A minibinder against a Desulfovibrio DUF302 domain-containing protein

The starting design is an 84-residue helical minibinder that rests its first and third helices against a DUF302 domain-containing protein from Desulfovibrio. All structures and outcomes here are computer predictions, not measurements.

Target sequence: MKNDHPTSQKPVQQTNSPYAGIRILPVKDVALARKEIEHWLAEKGIQIFCIVDHAANAVSQNMFQPPATVIIFGNPAVGTPLMAECPLMALELPLRVLVYEDNAGLAWLAYHDPMQQAAALGVNPEHTSLKQMRDLLKALEQAVAVK

Starting binder sequence: MLSEEELEERARALIVELNAAAQAGRIDEAIRVRVQLRDLSKQVPAGSPDGELRLRRILRYMELFSAFAGLDKDEEAELYERAR

The predicted pose of the binder on its target:
């Protein structure tokens, strides 16, 4: 008697979760958190390159969604050495954070852990720029997240 | 008389309902929910940081919805009457 298992096909699976290494922390309000982040970045002399207001953009297309705002910021002096070592890091820089409301109406701050992004690209985890970026994001979250 | 916690819970529940109705294209339902948000905003106490934050959030949602629905002040008042 043959002990055959019919094997039809390999499972089709995504081996990397897009949510791995995302930090999510509570904030009181999206608009307040945005103002606090902008103020905090300005006090530190950190350039804001762009702010993307997804809720306003949805309205421009006759669609509606809860607030979701991406703040894109950085310091080229920190990012340039990293991109010189790994050009693909330009896909992940400048740094960005999201302030948004979820489907239950709760407000959050979210961002990718730069150590996880860099690890996916094979970047040295001891790179000084990565440590600086991680420390900056941790300080930002401590300044605006609800404790 | 709603407490600060009850006002927060009620505002959040109405916002969730508004988002769901607007995203699904159920505009008449969304307008009725917006009327309830306006009524709730009148109960939010002035002069506390949490109360002011809650009021600004409600007003921003009402403004965002009005822009989405193409309403002005006169059209909004008329729709309130029909949604009653």

The binder's Ala22, Tyr61, Leu64, Phe65 and Phe68 gather around Phe64, in a target loop. On helix 1, Arg12 and Val16 meet a second target loop at Ala104. Helix 3 adds salt bridges, from Asp50, Arg57 and Arg60 to the target's Lys28, Glu101 and Asp29 respectively. Each round mutates the reference, meaning the best design so far, and is compared with it.

Round 1 introduces L53R and A67M, and the modelled interaction gets weaker. Arg53 keeps the leucine's contacts with target Lys28, Asp29 and Leu32 and forms a salt bridge to Asp29, but brings a positive charge close to Lys28. Met67 leans on target Val59, while binder Tyr61 loses target Phe64. Repulsion or the lost aromatic contact may outweigh the gains.

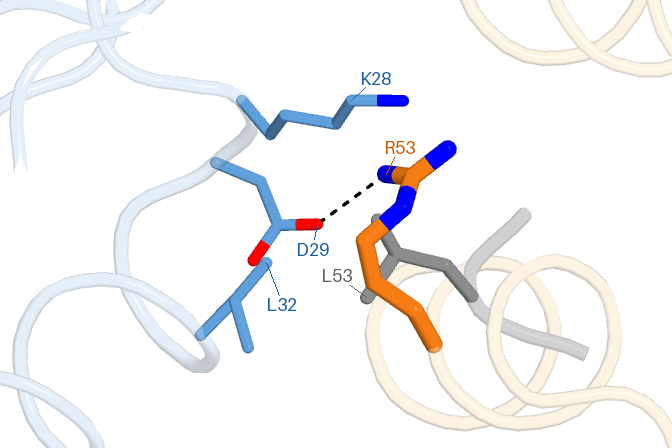
L53R, with the old side chain gray, the new one orange, and target Lys28, Asp29 and Leu32 blue. In every panel, a dashed line is a polar contact in that particular model; a bond that most other predictions lack is treated as absent in the text.

In round 2, Q23Y, Y61R and F68H are predicted to weaken binding greatly. Gln23 only grazed the target, but Tyr61 and Phe68 both lay against its Phe64. The variant cannot be placed reliably; a plausible cause is that arginine and histidine make more polar neighbours for that hydrophobic ring.

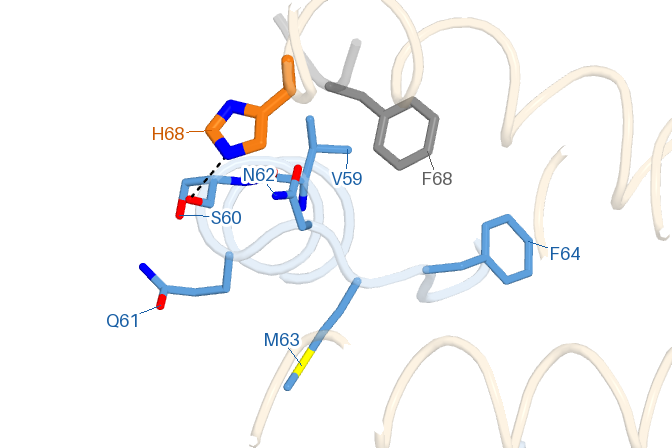
F68H beside target Val59, Asn62, Met63 and Phe64.

Round 3 combines R12Y, V16Y and R60Y, and predicted binding is sharply reduced. Arg12 had hydrogen-bonded to the backbone of target Ala104, Val16 had touched the same residue, and Arg60 had paired with target Asp29. No dependable binding mode emerges, though a neutral tyrosine cannot replace that salt bridge.

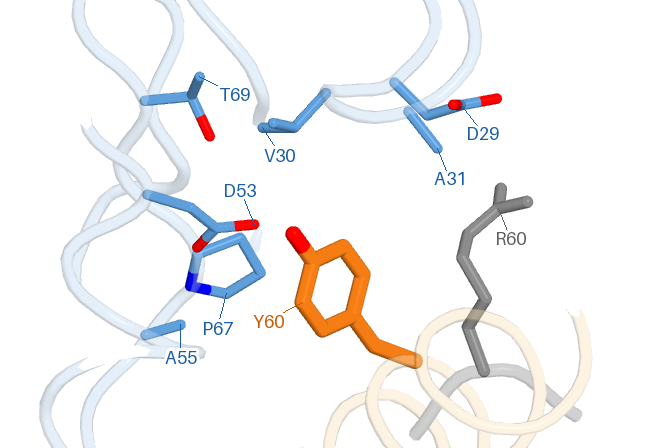
R60Y with target Asp29, Val30, Ala31 and Pro67.

With V16K and D50E, round 4 scores far below the reference. Lys16 trades the valine's packing on target Ala104 for a backbone hydrogen bond to Asn103, and Glu50 fails to keep the aspartate's bridge to target Lys28. Helix 1 gains other contacts on the Ala104 loop, but its Asn19 leaves target Pro66. Conserving a charge does not guarantee conserving its salt bridge.

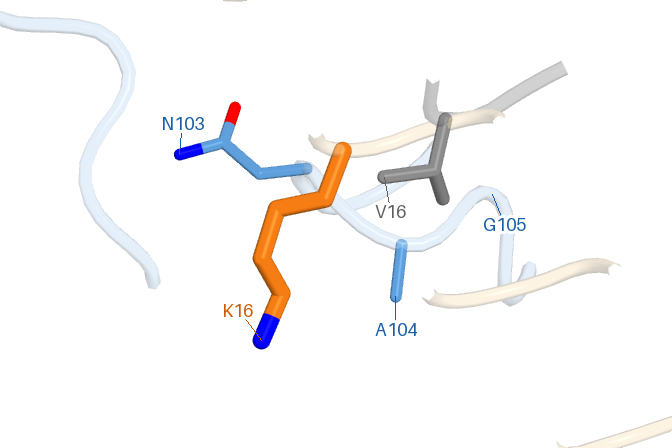
V16K next to target Asn103, Ala104 and Gly105.

Round 5 makes V16R, L53Y and L64Y, which are predicted to diminish binding. The new residues hydrogen-bond to the target backbone at Asn103, Lys28 and Gln65 respectively. However, the binder shifts, Tyr64 gives up the leucine's contacts with target Ala55 and Val59, and binder Arg57 loses its bridge to Glu101. The added hydrogen bonds apparently do not repay the rearrangement.

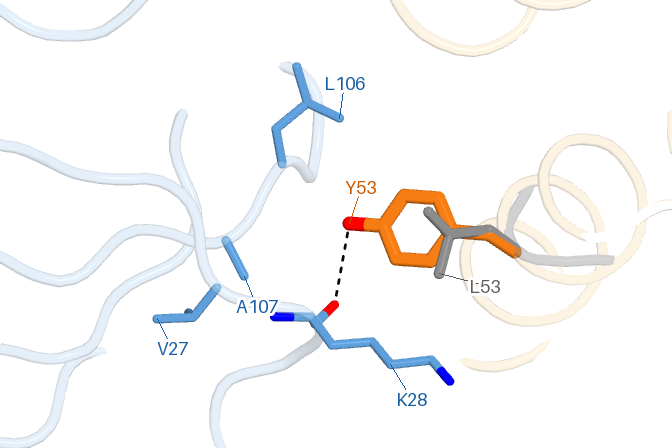
L53Y near target Val27, Lys28 and Leu106, with the old binder laid onto the new pose.

In round 6, R12H and R56K make the modelled interaction much weaker. His12 retains only target Leu106, whereas the longer arginine also reached Gly105 and bonded to the Ala104 backbone. Binder position 56 has no stable contact before or after, so the shortened reach at position 12 is the likelier cause.

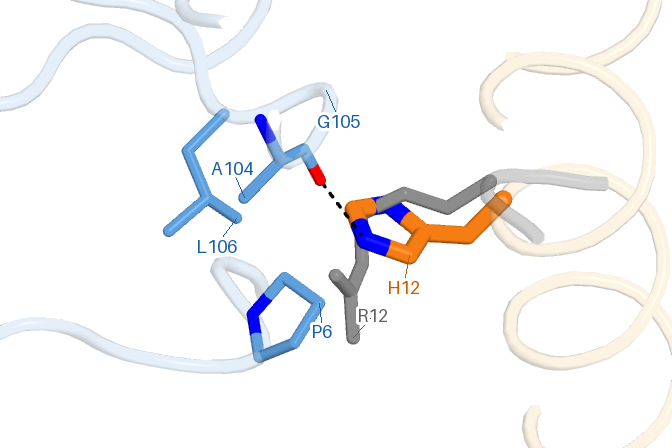
R12H with target Ala104, Gly105 and Leu106.

Round 7 brings L53H, F65Y and F68D, and predicted binding is greatly reduced. Leu53 had rested on target Lys28, Asp29 and Leu32, and both phenylalanines on target Phe64. The new arrangement is uncertain, but all three mutations add polarity, and aspartate seems a particularly poor substitute for a ring covering target Met63 and Phe64.

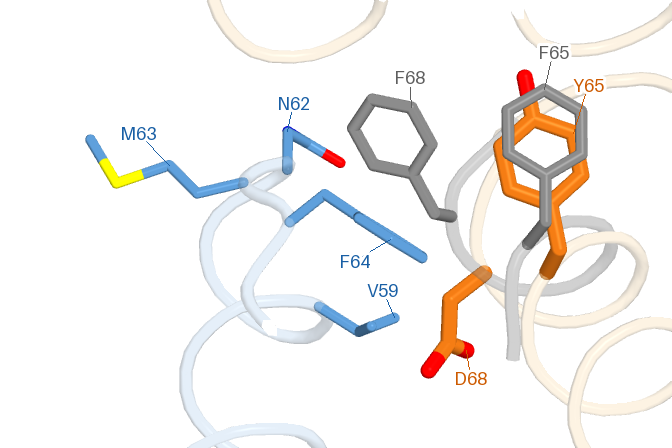
F68D and F65Y laid onto the earlier pose, near target Val59, Asn62, Met63 and Phe64.

Round 8 introduces A11S, A46P and Y61W, and the modelled interaction gets stronger. Trp61 keeps the tyrosine's contacts with target Phe64, Pro67 and Glu101, including the hydrogen bond to Glu101, and extends to Pro66 and Gly105. Binder Ile15 now meets target Ala104 and Gly105, and Asn19 bonds to target Asn103, although binder Arg57 loses its salt bridge and hydrogen bond. Positions 11 and 46 make no lasting contact, so the broader ring, still a hydrogen-bond donor, is the probable contributor, though it is not tested alone. All three mutations pass into the new reference.

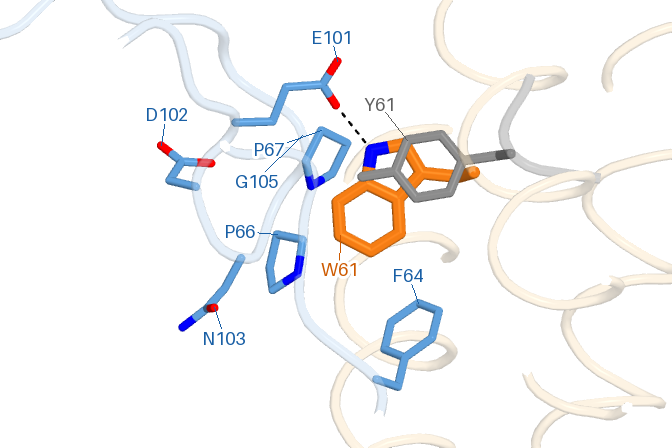
Y61W among target Phe64, Pro66, Pro67, Glu101 and Gly105.

Round 9, with E8R, W61Y and L64Y, scores below this reference. Tyr61 no longer reaches target Pro66 or Gly105. Tyr64 exchanges target Ala55 and Pro67 for Ala56 and a hydrogen bond to Asp53, and Arg8 touches target Asp4. The binder shifts, recovering the Arg57 salt bridge but losing the Ile15 contacts. As in round 5, tyrosine at binder position 64 accompanies a changed pose, suggesting that leucine fits the space better.

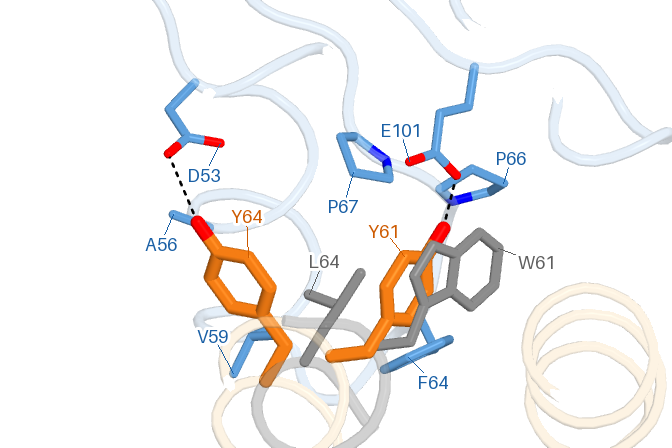
W61Y and L64Y with target Asp53, Ala56, Phe64, Pro67 and Glu101.

In round 10, E4D and D50E leave predicted binding essentially unchanged, and neither is kept. Neither position holds a target contact before or after. Asp50 has no salt bridge in this reference, unlike in round 4, so there may be little to lose.

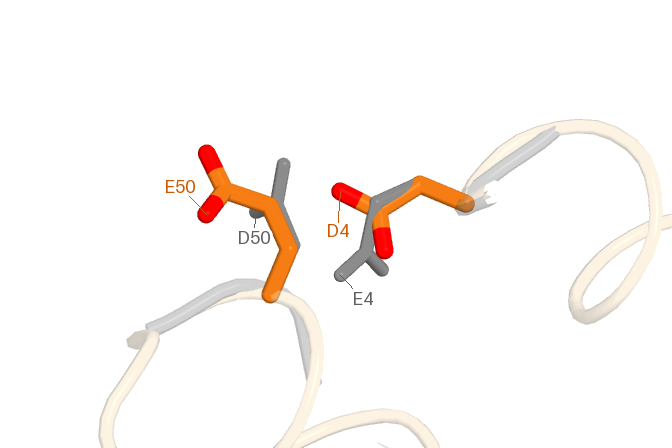
E4D and D50E, with the old binder laid onto the new pose and no target residue near enough to draw.

Round 11 pairs N19D with A67V and is predicted to weaken binding severely. Asn19 had touched target Pro66 and hydrogen-bonded to Asn103, while Ala67 only brushed target Val59. No reliable complex results. Aspartate replaces a hydrogen-bond-donating amide with a negative charge, which may be unwelcome here, but the valine could also contribute.

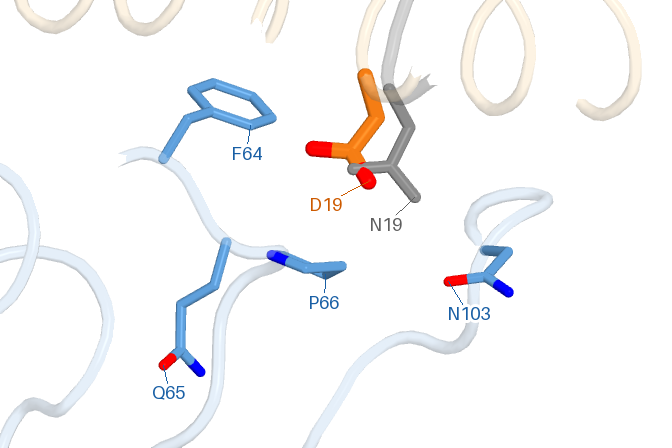
N19D laid onto the earlier pose, beside target Phe64, Gln65, Pro66 and Asn103.

With I15L and L64W in round 12, the modelled interaction gets far weaker. Ile15 had sat against target Ala104 and Gly105, and Leu64 among target Ala55, Phe64 and Pro67. The variant's placement is uncertain. Crowding by tryptophan would agree with both tyrosine results at this position, although the altered branching at position 15 cannot be excluded.

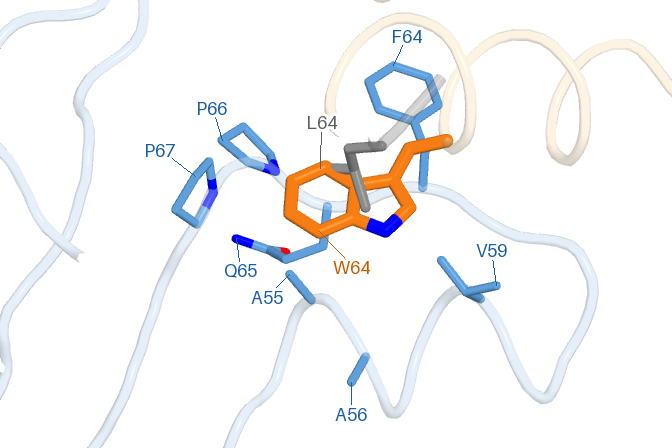
L64W among target Ala55, Val59, Phe64 and Pro67.

Round 13 makes V16A, V44I and W61Y, and predicted binding is much reduced. Ala16 scarcely reaches target Ala104, Tyr61 again forfeits target Pro66 and Gly105, and position 44 makes no stable contact. Binder Asn19 and Arg60 also lose their packing on target Pro66 and Pro67 respectively. Shrinking two interface side chains probably loosens the fit against both loops.

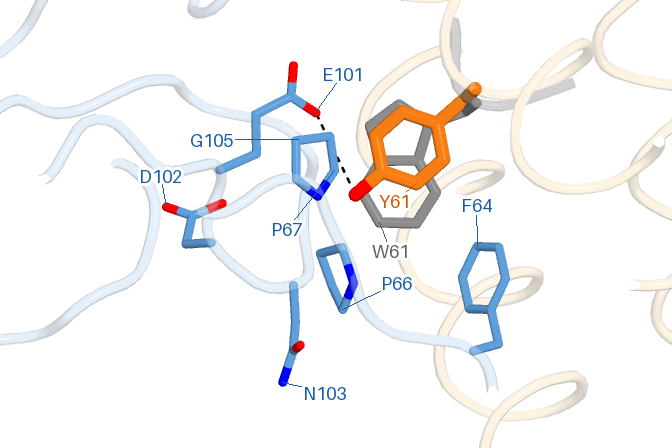
W61Y facing target Phe64, Pro66, Pro67, Glu101 and Gly105.

In round 14, the design with L53Q and W61N scores far below the reference. Leu53 had lain along target Lys28, and Trp61 had spanned the target's Phe64 and Ala104 loops. There is no trustworthy pose to inspect, but asparagine, though able to donate a hydrogen bond, offers little of tryptophan's nonpolar surface.

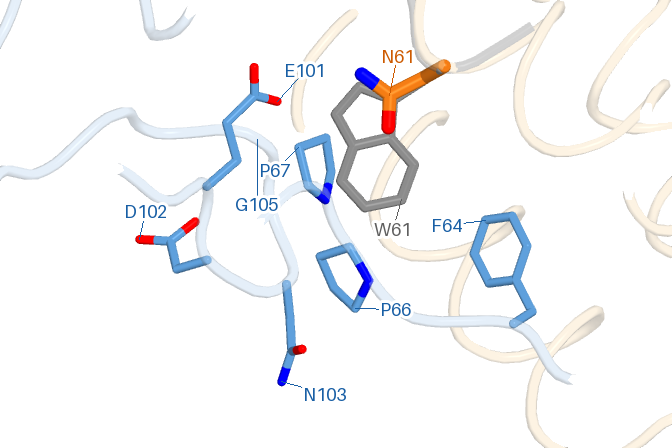
W61N laid onto the earlier pose, with target Phe64, Pro66, Pro67 and Glu101.

Round 15 introduces Q23E and R57E, which are predicted to diminish binding greatly. Gln23 had packed against target Phe64, and Arg57 against target Gly105. The variant finds no well-defined position. Its new negative charges may be ill suited to the target's hydrophobic Phe64 and acidic Glu101, the former partner of Arg57.

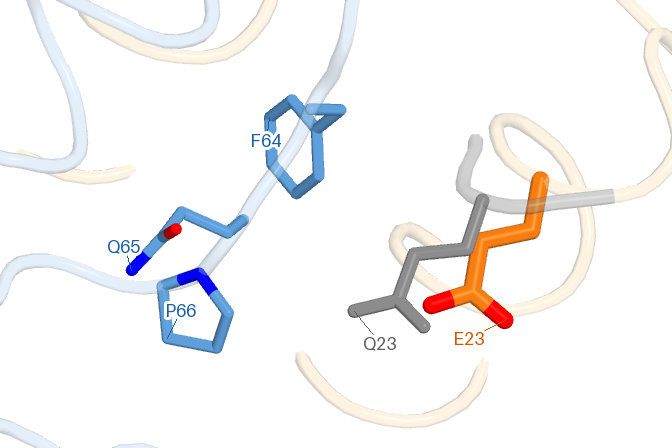
Q23E laid onto the earlier pose, near target Phe64, Gln65 and Pro66.

In round 16, E9A and A77E are predicted to boost binding, and both enter the reference. Neither position 9, in helix 1, nor position 77, in helix 4, steadily touches the target before or after, so the contacts do not explain the gain.

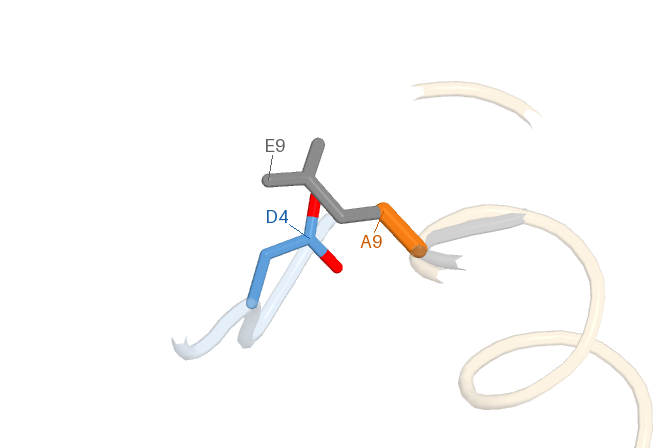
E9A near target Asp4, with the old binder laid onto the new pose.

The best design overall is that of round 16, which carries E9A, A11S, A46P, Y61W and A77E and has better predicted binding than the start, with a confidently modelled interface.

Final binder sequence: MLSEEELEARSRALIVELNAAAQAGRIDEAIRVRVQLRDLSKQVPPGSPDGELRLRRILRWMELFSAFAGLDKDEEEELYERAR

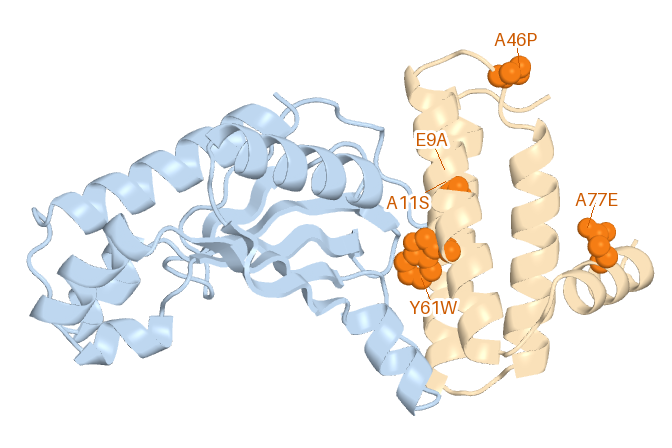
The final complex, with the target pale blue, the binder pale orange, and side chains that differ from the start as orange spheres.

The predictions favor a binder that surrounds target Phe64 and the neighbouring prolines with nonpolar surface. On helix 3, this means tryptophan at position 61, which also hydrogen-bonds to target Glu101, leucine at 64 and phenylalanine at 68. Nearby, binder Arg60 pairs with the target's Asp29 and Glu101, while Leu53 and Arg57 rest on target Lys28 and Gly105. On helix 1, a long Arg12 and the branched Ile15 and Val16 cover the target's Ala104 loop, and the neutral Asn19, Ala22 and Gln23 border its Phe64 loop.

Because mutations always come in groups, preferences at single positions remain inferences. With that caution, the predictions favor avoiding bulky aromatics at binder position 64, smaller side chains at 12, 16 and 61, polar replacements at 53 and 68, and acids at 19, 23 and 57. They also favor keeping close packing over adding hydrogen bonds that come with a shifted pose.